Researcher: The target is Dirigent protein 3 from Arabidopsis thaliana: GKNGEDFARTINRKHLGLGKKEKLTHLRVYWHDIVTGRNPSSIRIQGPVAKYSSSSYFGSITMIDNALTLDVPINSTVVGQAQGMYVGAAQKEIGLLMAMNLAFKTGKYNGSTITILGRNTVMSKVREMPVVGGSGMFRFARGYVEARTKLFDMKTGDATVESNCYILHY

The starting nanobody, numbered sequentially along its chain, is: DVQLVESGGGLVQAGGSLRLSCAASGFTFSLEVVYWGRQAPGKGREWVSDIDVNGGITYYASSVKGRFTISRDNAKNTLYLQMNNLKPEDTALYYCVKKSQGAFSPKIDVWGQGTQVTVSS

Backbone model:
């Protein structure tokens, strides 16, 4: 059998591309949060704690698989999906924990992801959320996303959000 | 699609009772807040009563507290409003309303068609 120390070793940073200069990449995509209708892409899986059900939605959990497009219209070119969840994480206001991957499906970033774990203060005009990592071409990524609502349908609650991602990666 | 279908309205004498029902479909009813609102002639929409997703905690507008009882049956996807000791002031179109919370739209109200309640003197 193995000696119990075989699972780890130090390796040369160049083997994983860490000898390259970091790049700063700006991506702009339009995120579509579709909460109603026949085929919603955001689905509640845990209701809020009862005390907060008419206010902050504390304790709610919503799973998402939301389209990312090149332009504002939902029928424009799809370039990826935002996949993960958002959670009612504040008791006294609507403040969401956003835990999601932006999974890209076109262009040179096809098959790569960036990972967002951050706070979304829903009532703010601009919401900033950290990019805490990524995969593929975004391995070792750090950065942030600025989110601005471009369209909001008052009858359905569906939203189209301009997402400007600023990504440091190799 | 979200569907909210209210029933049980009608004409009733002051002091009488009615029981409203709201049949819900197109979403997971047991995980969502659904509440009663109303709109009296010539007035804006008014919140009436709210109930938590499990049915254990209820809330009432001061104008109806002690007279109205909200309940929900998650197995039947139905919201109820038992209205007792009705007054002419209760005359309104009564709506079942679904709240939803999106990432960028915290206040989402989807309203049913309503059921008319008319209370005569």
């Amino acid at each position: 059998g193995k000696n119990g120390e075989d699972f780890a070793r130090t390796i040369n940073r160049k083997h994983l591309g860490l000898g390259k200069k970091e790049k700063l990449t700006h991506l702009r995509v339009y995120w579509h949060d579709i909460v109603t209708g026949r085929n919603p892409s955001s689905i509640r899986i845990q209701g809020p704690v009862a005390k907060y059900s008419s206010s902050s939605y504390f304790g709610s959990i919503t799973m998402i698989d939301n389209a990312l497009t090149l332009d504002v219209p939902i029928n424009s070119t799809v370039v990826g999906q935002a996949q993960g969840m958002y959670v009612g994480a504040a008791q006294k206001e609507i403040g969401l924990l956003m835990a999601m991957n932006l999974a890209f499906k076109t262009g040179k970033y096809n098959g790569s992801t960036i990972t967002i774990l951050g706070r979304n203060t829903v009532m703010s005009k601009v919401r900033e959320m950290p990019v805490v990592g990524g995969s593929g071409m975004f391995r070792f990524a750090r950065g942030y996303v600025e989110a601005r609502t471009k369209l909001f349908d008052m009858k359905t609650g569906d939203a189209t959000v301009e997402s400007n991602c600023y990504i440091l990666h190799y | 699609d979200v569907q909210l279908v209210e029933s049980g309205g009608g004409l009733v004498q002051a002091g009488g009772s009615l029981r409203l029902s709201c049949a819900a479909s197109g979403f997971t009813f047991s995980l969502e807040v659904v509440y009663w609102g109303r709109q009296a002639p010539g007035k804006g929409r008014e919140w009436v009563s709210d109930i938590d997703v499990n049915g254990g905690i209820t809330y009432y507008a001061s104008s109806v507290k002690g007279r109205f009882t909200i309940s929900r049956d998650n197995a039947k996807n139905t919201l109820y409003l038992q209205m007792n000791n009705l007054k002419p002031e209760d005359t309104a179109l009564y709506y079942c309303v679904k709240k939803s919370q999106g990432a960028f739209s915290p206040k989402i109200d989807v309203w049913g068609q309503g059921t008319q309640v008319t209370v005569s003197s």

Modeller: All structures and effects here come from computation, not experiment.

Researcher: Binder Asp52 in CDR2 touches target Ala50, and Pro106 in CDR3 touches target Met123. Before I order serine in place of Asp52 and tryptophan in place of Pro106, do they hurt binding?

Modeller: No, they're predicted to be essentially neutral, so the starting design stays. Serine still meets target Ala50, while tryptophan reaches Phe152 as well as Met123, without evident benefit.

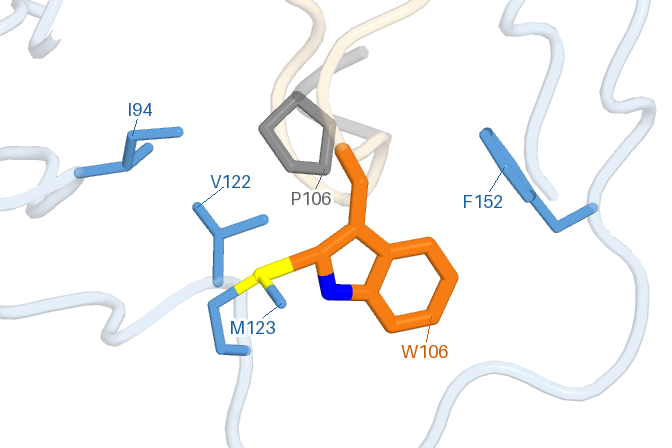
Tryptophan (orange) in place of binder Pro106 (gray), with target Val122, Met123 and Phe152 in blue. Throughout, dashed lines are the polar contacts of just the one model drawn; only those that persist from model to model count as bonds in the text.

Researcher: Binder Ser100 in CDR3 only grazes target Tyr57. Statement: isoleucine in place of Ser100 would impair recognition. True?

Modeller: Not true; predicted recognition improves, making this the best design so far. Isoleucine rests against target Thr36, and binder Gln101 gains contact with target Ile94. A branched, nonpolar side chain probably covers surface that the small serine leaves exposed.

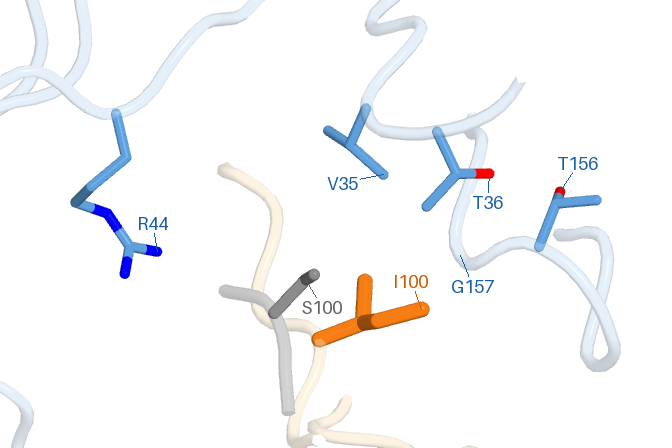
Isoleucine in place of binder Ser100, with target Val35, Thr36 and Arg44.

Researcher: Binder Ile57 lies against target Ala50, while Lys107 in CDR3 brushes target Ser54, Ser55 and Tyr57. Is binding lost with tyrosine in place of Ile57 and glycine in place of Lys107?

Modeller: Yes, predicted binding declines, and the pair is dropped. Tyrosine finds no stable partner, glycine only skims target Phe152, and binder Asp52 leaves target Ala50. A less settled CDR2 may contribute.

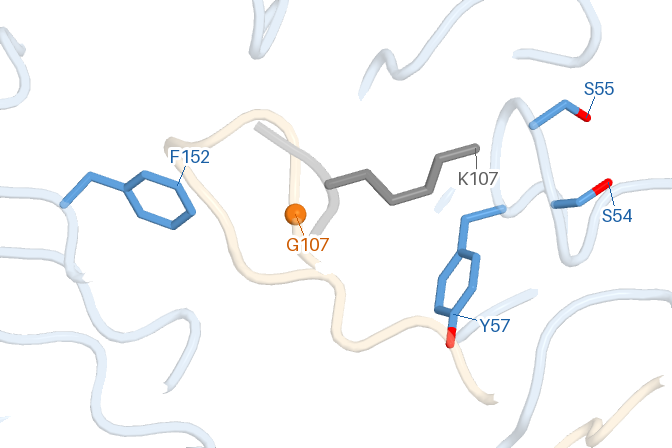
Glycine in place of binder Lys107, with target Ser54, Ser55, Tyr57 and Phe152.

Researcher: Binder Leu31 in CDR1 contacts target Arg44 and Ile45. Does tryptophan in place of Leu31 disrupt association?

Modeller: Yes, modelled association is disrupted, so leucine stays. Tryptophan keeps those contacts and adds a backbone hydrogen bond with target Gly47. Binder Asp50 and Lys99 lose their hydrogen bonds to target Ser54, so accommodating the large ring may shift the binder.

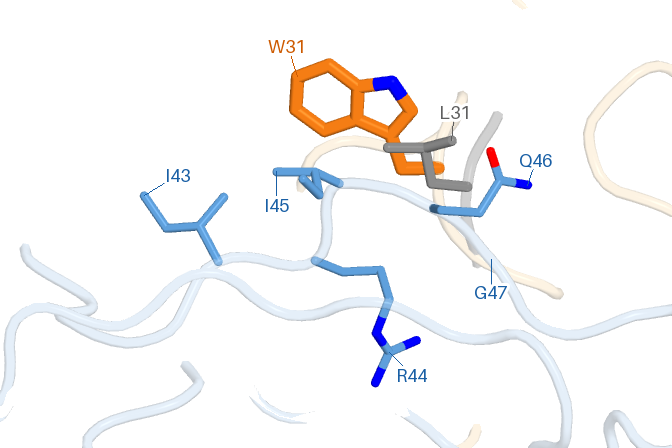
Tryptophan in place of binder Leu31, with target Arg44, Ile45 and Gly47.

Researcher: Binder Asp52 meets target Ala50, and Lys107 grazes the target's Ser54 loop. Would ordering serine in place of Asp52 with glycine in place of Lys107 hurt binding?

Modeller: No, the prediction is essentially neutral, and neither is adopted. Serine keeps target Ala50, while glycine has no lasting contact. The lysine apparently contributes little.

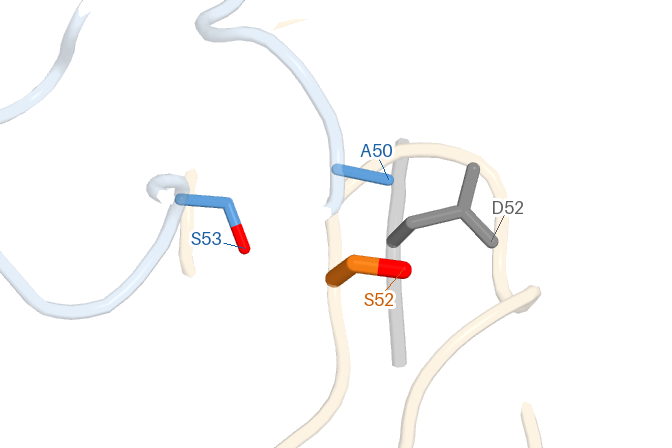
Serine in place of binder Asp52, with target Ala50 and Ser53.

Researcher: In CDR3, binder Lys99 hydrogen-bonds to the target's Ser54 backbone and leans on its Tyr57; Pro106 touches target Met123 and Phe152. Statement: isoleucine in place of Lys99 and phenylalanine in place of Pro106 would impair recognition. True?

Modeller: True, predicted recognition is impaired, so both are discarded. Isoleucine keeps only target Tyr57, phenylalanine only Met123, and CDR1 loses packing against target Arg44 and Ile45. Losing proline's rigidity could reshape CDR3, though tryptophan there was tolerated, so the cause is uncertain.

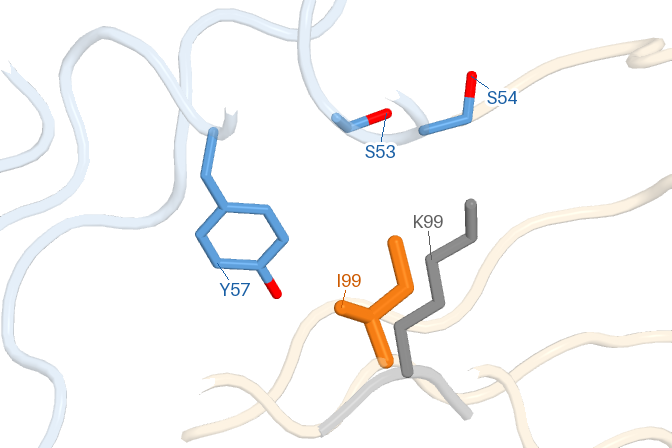
Isoleucine in place of binder Lys99, with target Ser53, Ser54 and Tyr57.

Researcher: Is binding lost with just glycine in place of Lys99, removing the side chain that meets target Ser54 and Tyr57?

Modeller: No, it's predicted to be preserved, and the best design so far stands. Glycine's backbone hydrogen-bonds to target Tyr57, and binder Tyr35 reaches target Ser54, which may compensate.

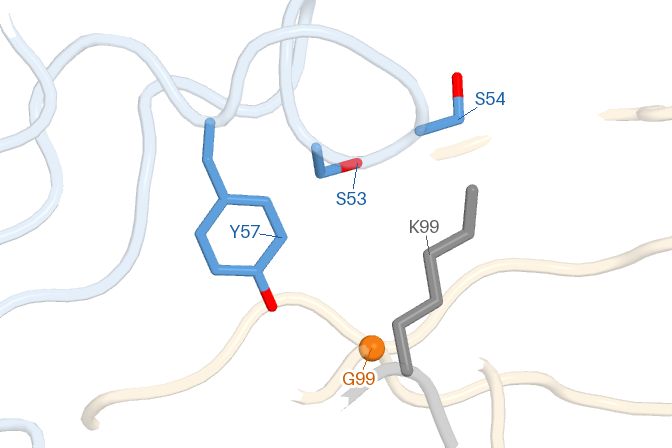
Glycine in place of binder Lys99, with target Ser53, Ser54 and Tyr57.

Researcher: Consider glutamate in place of Leu31, threonine in place of Val33, phenylalanine in place of Ile57 and glutamate in place of Ile108. On the target, the leucine touches Arg44 and Ile45, the valine Ser53, the CDR2 isoleucine Ala50, and the CDR3 isoleucine Phe152 and Met154. Does this mutant disrupt association?

Modeller: Yes, predicted association is severely disrupted, and it is rejected. The binder cannot be placed reliably, so its contacts are unknown. Putting charges at nonpolar packing positions is a plausible cause, but no single substitution can be blamed.

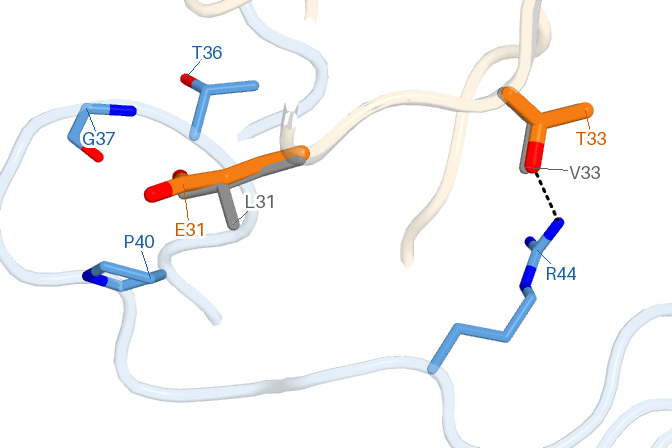
Glutamate in place of binder Leu31 and threonine in place of Val33, with the old binder overlaid on the new pose near target Thr36, Gly37, Pro40 and Arg44.

Researcher: Binder Val53 skims target Pro48, Asn54 has no stable partner, Ile57 meets target Ala50, and Lys99 meets target Ser54 and Tyr57. Before I order threonine in place of Val53, aspartate in place of Asn54, arginine in place of Ile57 and alanine in place of Lys99, do they hurt binding?

Modeller: No, they're computed to be essentially neutral, and none carries forward. Threonine grazes target Gln46, while aspartate and arginine make no steady contact, perhaps leaving their charges in water. Alanine holds target Tyr57 through packing and a backbone hydrogen bond.

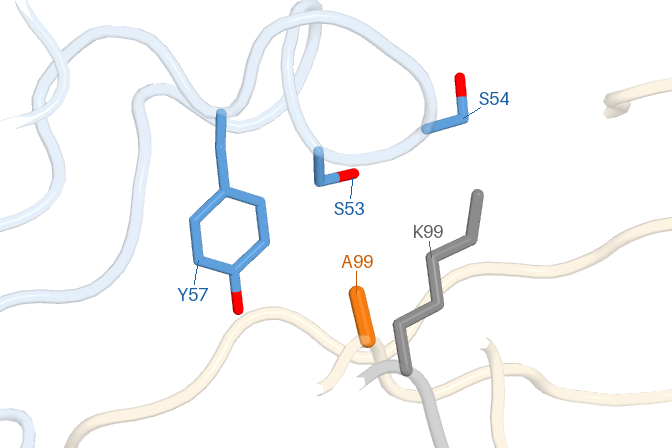
Alanine in place of binder Lys99, with target Ser53, Ser54 and Tyr57.

Researcher: Binder Asp52 and Ile57 touch target Ala50, Gly56 lacks a steady partner, and Lys107 brushes the target's Ser54 loop. Statement: serine in place of both Asp52 and Gly56, tyrosine in place of Ile57 and glycine in place of Lys107 would impair recognition. True?

Modeller: Not true; predicted recognition improves, and this becomes the best design so far. Tyrosine covers target Ala50 and Lys51, binder Ser52 keeps that alanine, Ser56 grazes it, and glycine skims target Phe152. The tyrosine and glycine fared worse without the serines, which may therefore help seat the ring.

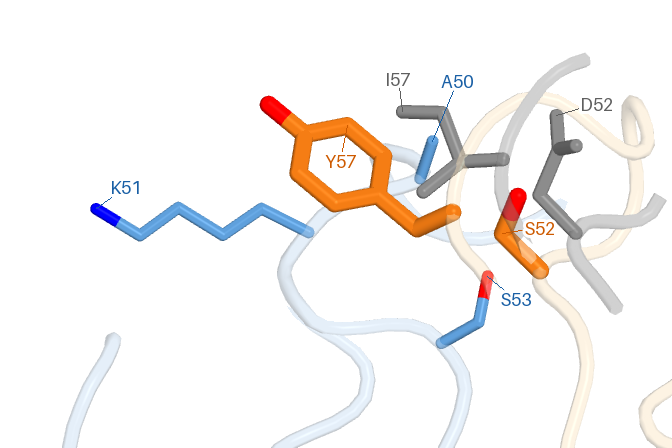
Tyrosine in place of binder Ile57 and serine in place of Asp52, with target Ala50, Lys51 and Ser53.

Researcher: Binder Glu32 forms a salt bridge with target Arg44, and Gln101 touches target Tyr57 and Ile94. Binder Phe104 sits among target strand residues including Trp31, Met98, Arg127 and Val161, while Ile108 lines target Phe152 and the Met154 loop. Is binding lost with tyrosine in place of Glu32, leucine in place of Gln101, tryptophan in place of Phe104 and glutamate in place of Ile108?

Modeller: Yes, predicted binding declines, so none is kept. Leucine retains the old contacts and tryptophan extends them. Tyrosine touches target Arg44 without a salt bridge, and glutamate makes only a backbone hydrogen bond with target Met154. The lost charge pairing and nonpolar packing may outweigh the gains.

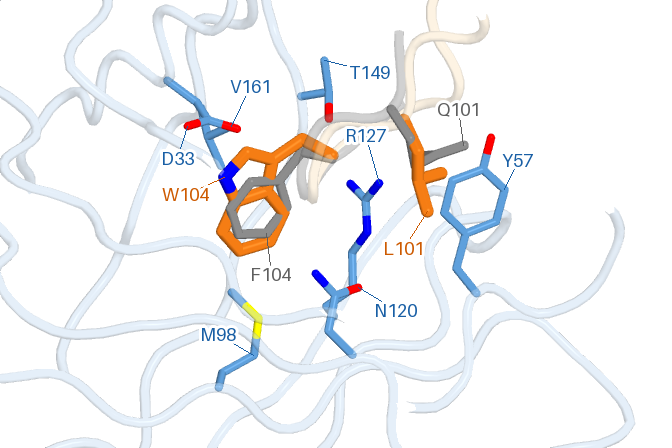
Tryptophan in place of binder Phe104 and leucine in place of Gln101, with target Asp33, Tyr57, Met98 and Arg127.

Researcher: Binder Val53 contacts target Pro48 and Ser53, and binder Tyr57 covers target Ala50 and Lys51. Binder Lys99 grazes target Ser54 and Tyr57, and Gly107 grazes target Phe152. Do aspartate in place of Val53, valine in place of Tyr57, glutamate in place of Lys99 and proline in place of Gly107 disrupt association?

Modeller: Yes, modelled association is greatly disrupted, and the mutant is dropped. Glutamate hydrogen-bonds to target Tyr57, and proline meets that ring and Ile94. However, aspartate only brushes target Gln46 and valine has no stable partner, so CDR2's lost contacts may be responsible.

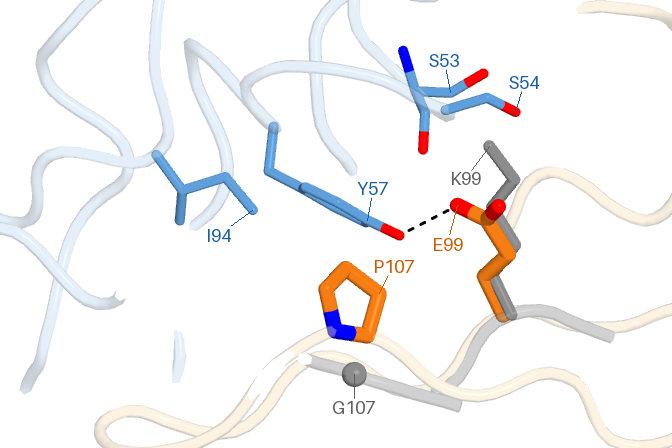
Glutamate in place of binder Lys99 and proline in place of Gly107, with target Ser54, Tyr57 and Ile94.

Researcher: Binder Lys99 skims target Ser54 and Tyr57, and Ser105 in CDR3 touches target Phe152. Before leucine in place of Lys99 and methionine in place of Ser105 go on the order sheet, do they hurt binding?

Modeller: Yes, predicted binding suffers, so neither stays. Leucine meets target Tyr57, and methionine meets target Thr149 and Phe152, but binder Ile100 leaves target Val35 and Thr36. The new packing may displace a more useful part of CDR3.

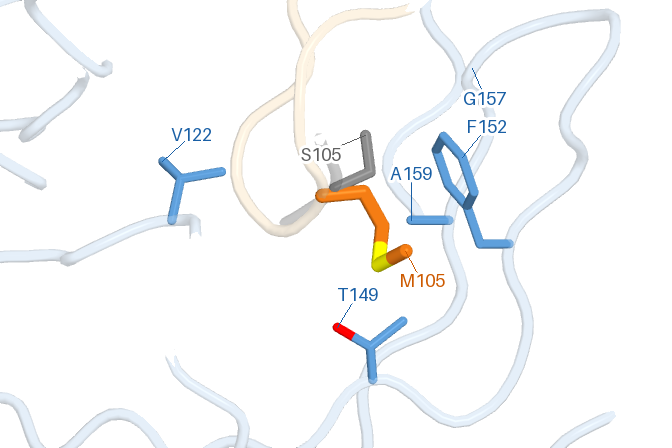
Methionine in place of binder Ser105, with target Thr149 and Phe152.

Researcher: Binder Ala103 touches target Tyr86, and its backbone hydrogen-bonds to target Asp33 and Asn120. Its neighbour Phe104 lies against target Trp31, Met98 and nearby strand residues. Statement: methionine in place of Ala103 and asparagine in place of Phe104 would impair recognition. True?

Modeller: Not true; predicted recognition stays steady, and the best design so far is unchanged. Methionine takes over target Trp31 and Met98, while asparagine hydrogen-bonds to target Asp33 and Arg127. Together they seem to make up for the missing ring.

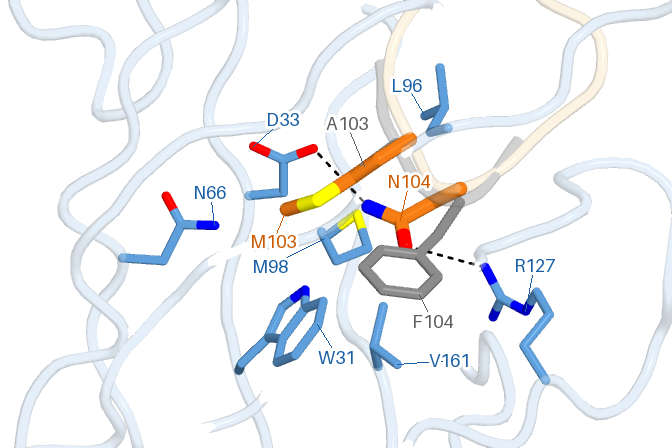
Asparagine in place of binder Phe104 and methionine in place of Ala103, with target Trp31, Asp33, Met98 and Arg127.

Researcher: Binder Val53 meets target Pro48 and Ser53, and binder Tyr57 meets target Ala50 and Lys51. Is binding lost with threonine in place of Val53 and glutamate in place of Tyr57?

Modeller: No, it's expected to be preserved, though neither is adopted. Threonine only grazes valine's partners, and glutamate keeps target Ala50 without pairing with Lys51. An aromatic ring appears optional here.

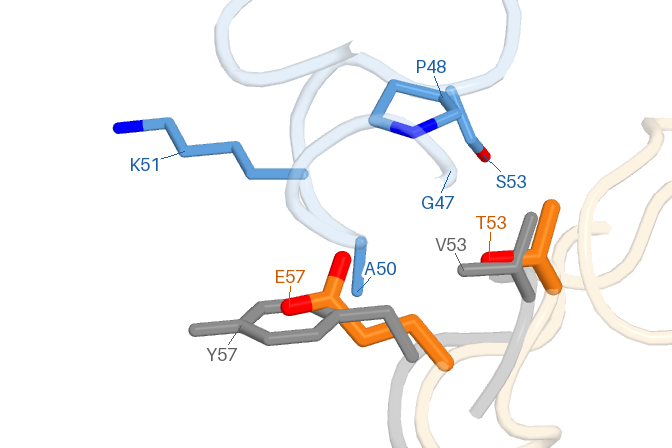
Glutamate in place of binder Tyr57 and threonine in place of Val53, with target Pro48, Ala50, Lys51 and Ser53.

Researcher: Take threonine in place of Val53, beside target Pro48 and Ser53, with leucine in place of Gln101, which touches target Tyr57 and Ile94. Do they disrupt association?

Modeller: Probably, though the prediction is uncertain, and both are left out. Threonine again makes only glancing contact. Leucine keeps glutamine's partners, and its backbone hydrogen-bonds to target Arg44. Binder Ile100 loses target Val35 and Thr36, which may be the cost.

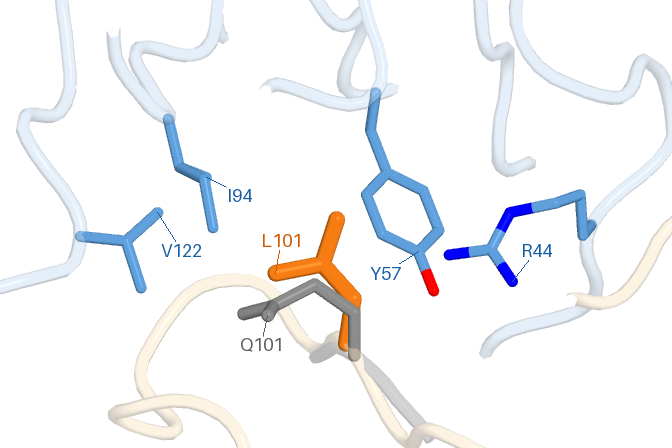
Leucine in place of binder Gln101, with target Arg44, Tyr57 and Ile94.

Researcher: Binder Ile100 rests on target Val35 and Thr36, and Ile108 on target Phe152 and Met154 through Gly157. Before I order methionine in place of each, does that hurt binding?

Modeller: Yes, modelled binding suffers, so the isoleucines stay. Binder Met108 keeps the same partners, but Met100 loses target Val35, and Ala103 loses its hydrogen bond to target Asp33. Flexible methionine may brace CDR3 less well than branched isoleucine at either position.

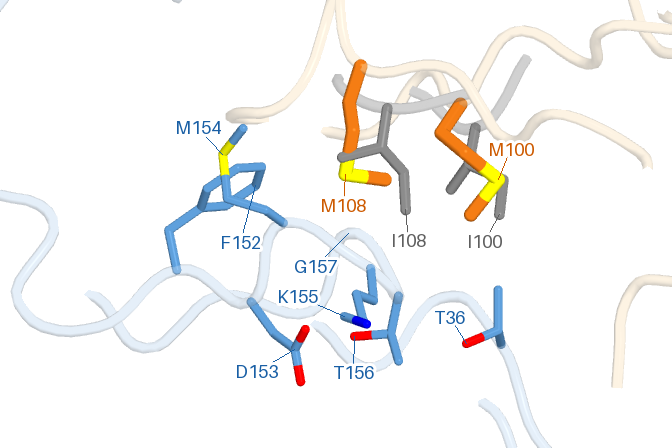
Methionine in place of binder Ile108 and Ile100, with target Thr36, Phe152 and Met154.

Researcher: Binder Leu31 runs along target Arg44 through Gly47, and Lys99 brushes target Ser54 and Tyr57. Statement: tyrosine in place of both Leu31 and Lys99 would impair recognition. True?

Modeller: Not true; predicted recognition improves slightly, and both are kept. Binder Tyr31 retains leucine's contacts and hydrogen-bonds to the target's Ile45 backbone. Binder Tyr99 lies against target Tyr57, which also gains hydrogen bonds with binder Glu32 and Val33. Either substitution could supply the small gain.

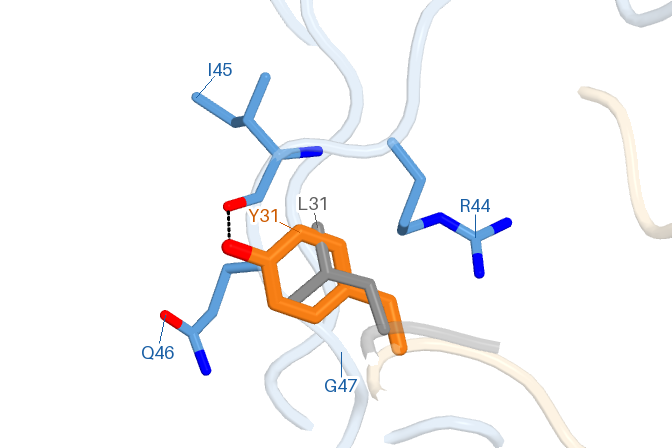
Tyrosine in place of binder Leu31, with target Arg44, Ile45, Gln46 and Gly47.

Researcher: Which design is best overall?

Modeller: That one, with Tyr31, Ser52, Ser56, Tyr57, Tyr99, Ile100 and Gly107 carried forward. It is predicted to bind far better than the start, with moderate confidence in its interface: DVQLVESGGGLVQAGGSLRLSCAASGFTFSYEVVYWGRQAPGKGREWVSDISVNGSYTYYASSVKGRFTISRDNAKNTLYLQMNNLKPEDTALYYCVKYIQGAFSPGIDVWGQGTQVTVSS

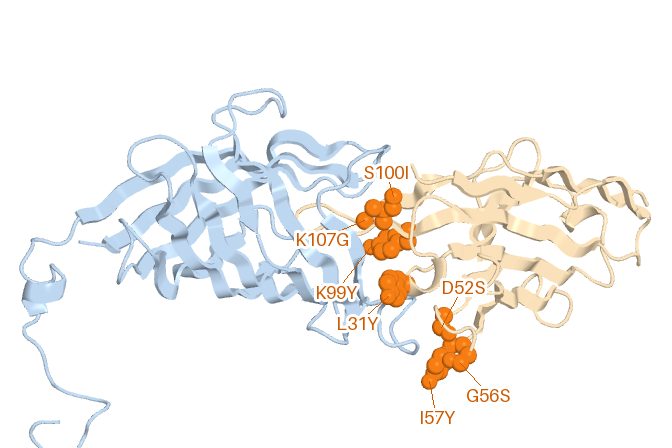
The final complex, with the target pale blue, the binder pale orange and side chains that differ from the start as orange spheres.

Researcher: What does this target want from a binder?

Modeller: The predictions favor branched, nonpolar CDR3 side chains: Ile100 against target Val35 and Thr36, and Ile108 along target Phe152 and the Met154 loop. Only Ile100 shows a benefit in isolation. Binder positions 103 and 104 need to combine packing with hydrogen bonds to the target's strands, as either alanine with phenylalanine or methionine with asparagine does.

In CDR1, they favor tyrosine or leucine at 31 and Glu32 paired with target Arg44. In CDR2, they favor serines at 52 and 56 alongside a residue at 57 that reaches target Ala50. Binder position 99 can manage without a side chain, though tyrosine suits it.

They disfavor tryptophan at 31 and, on the evidence of combined substitutions, glutamate at 108, methionine at both 100 and 108, and changes that pull binder Ile100 away from target Thr36.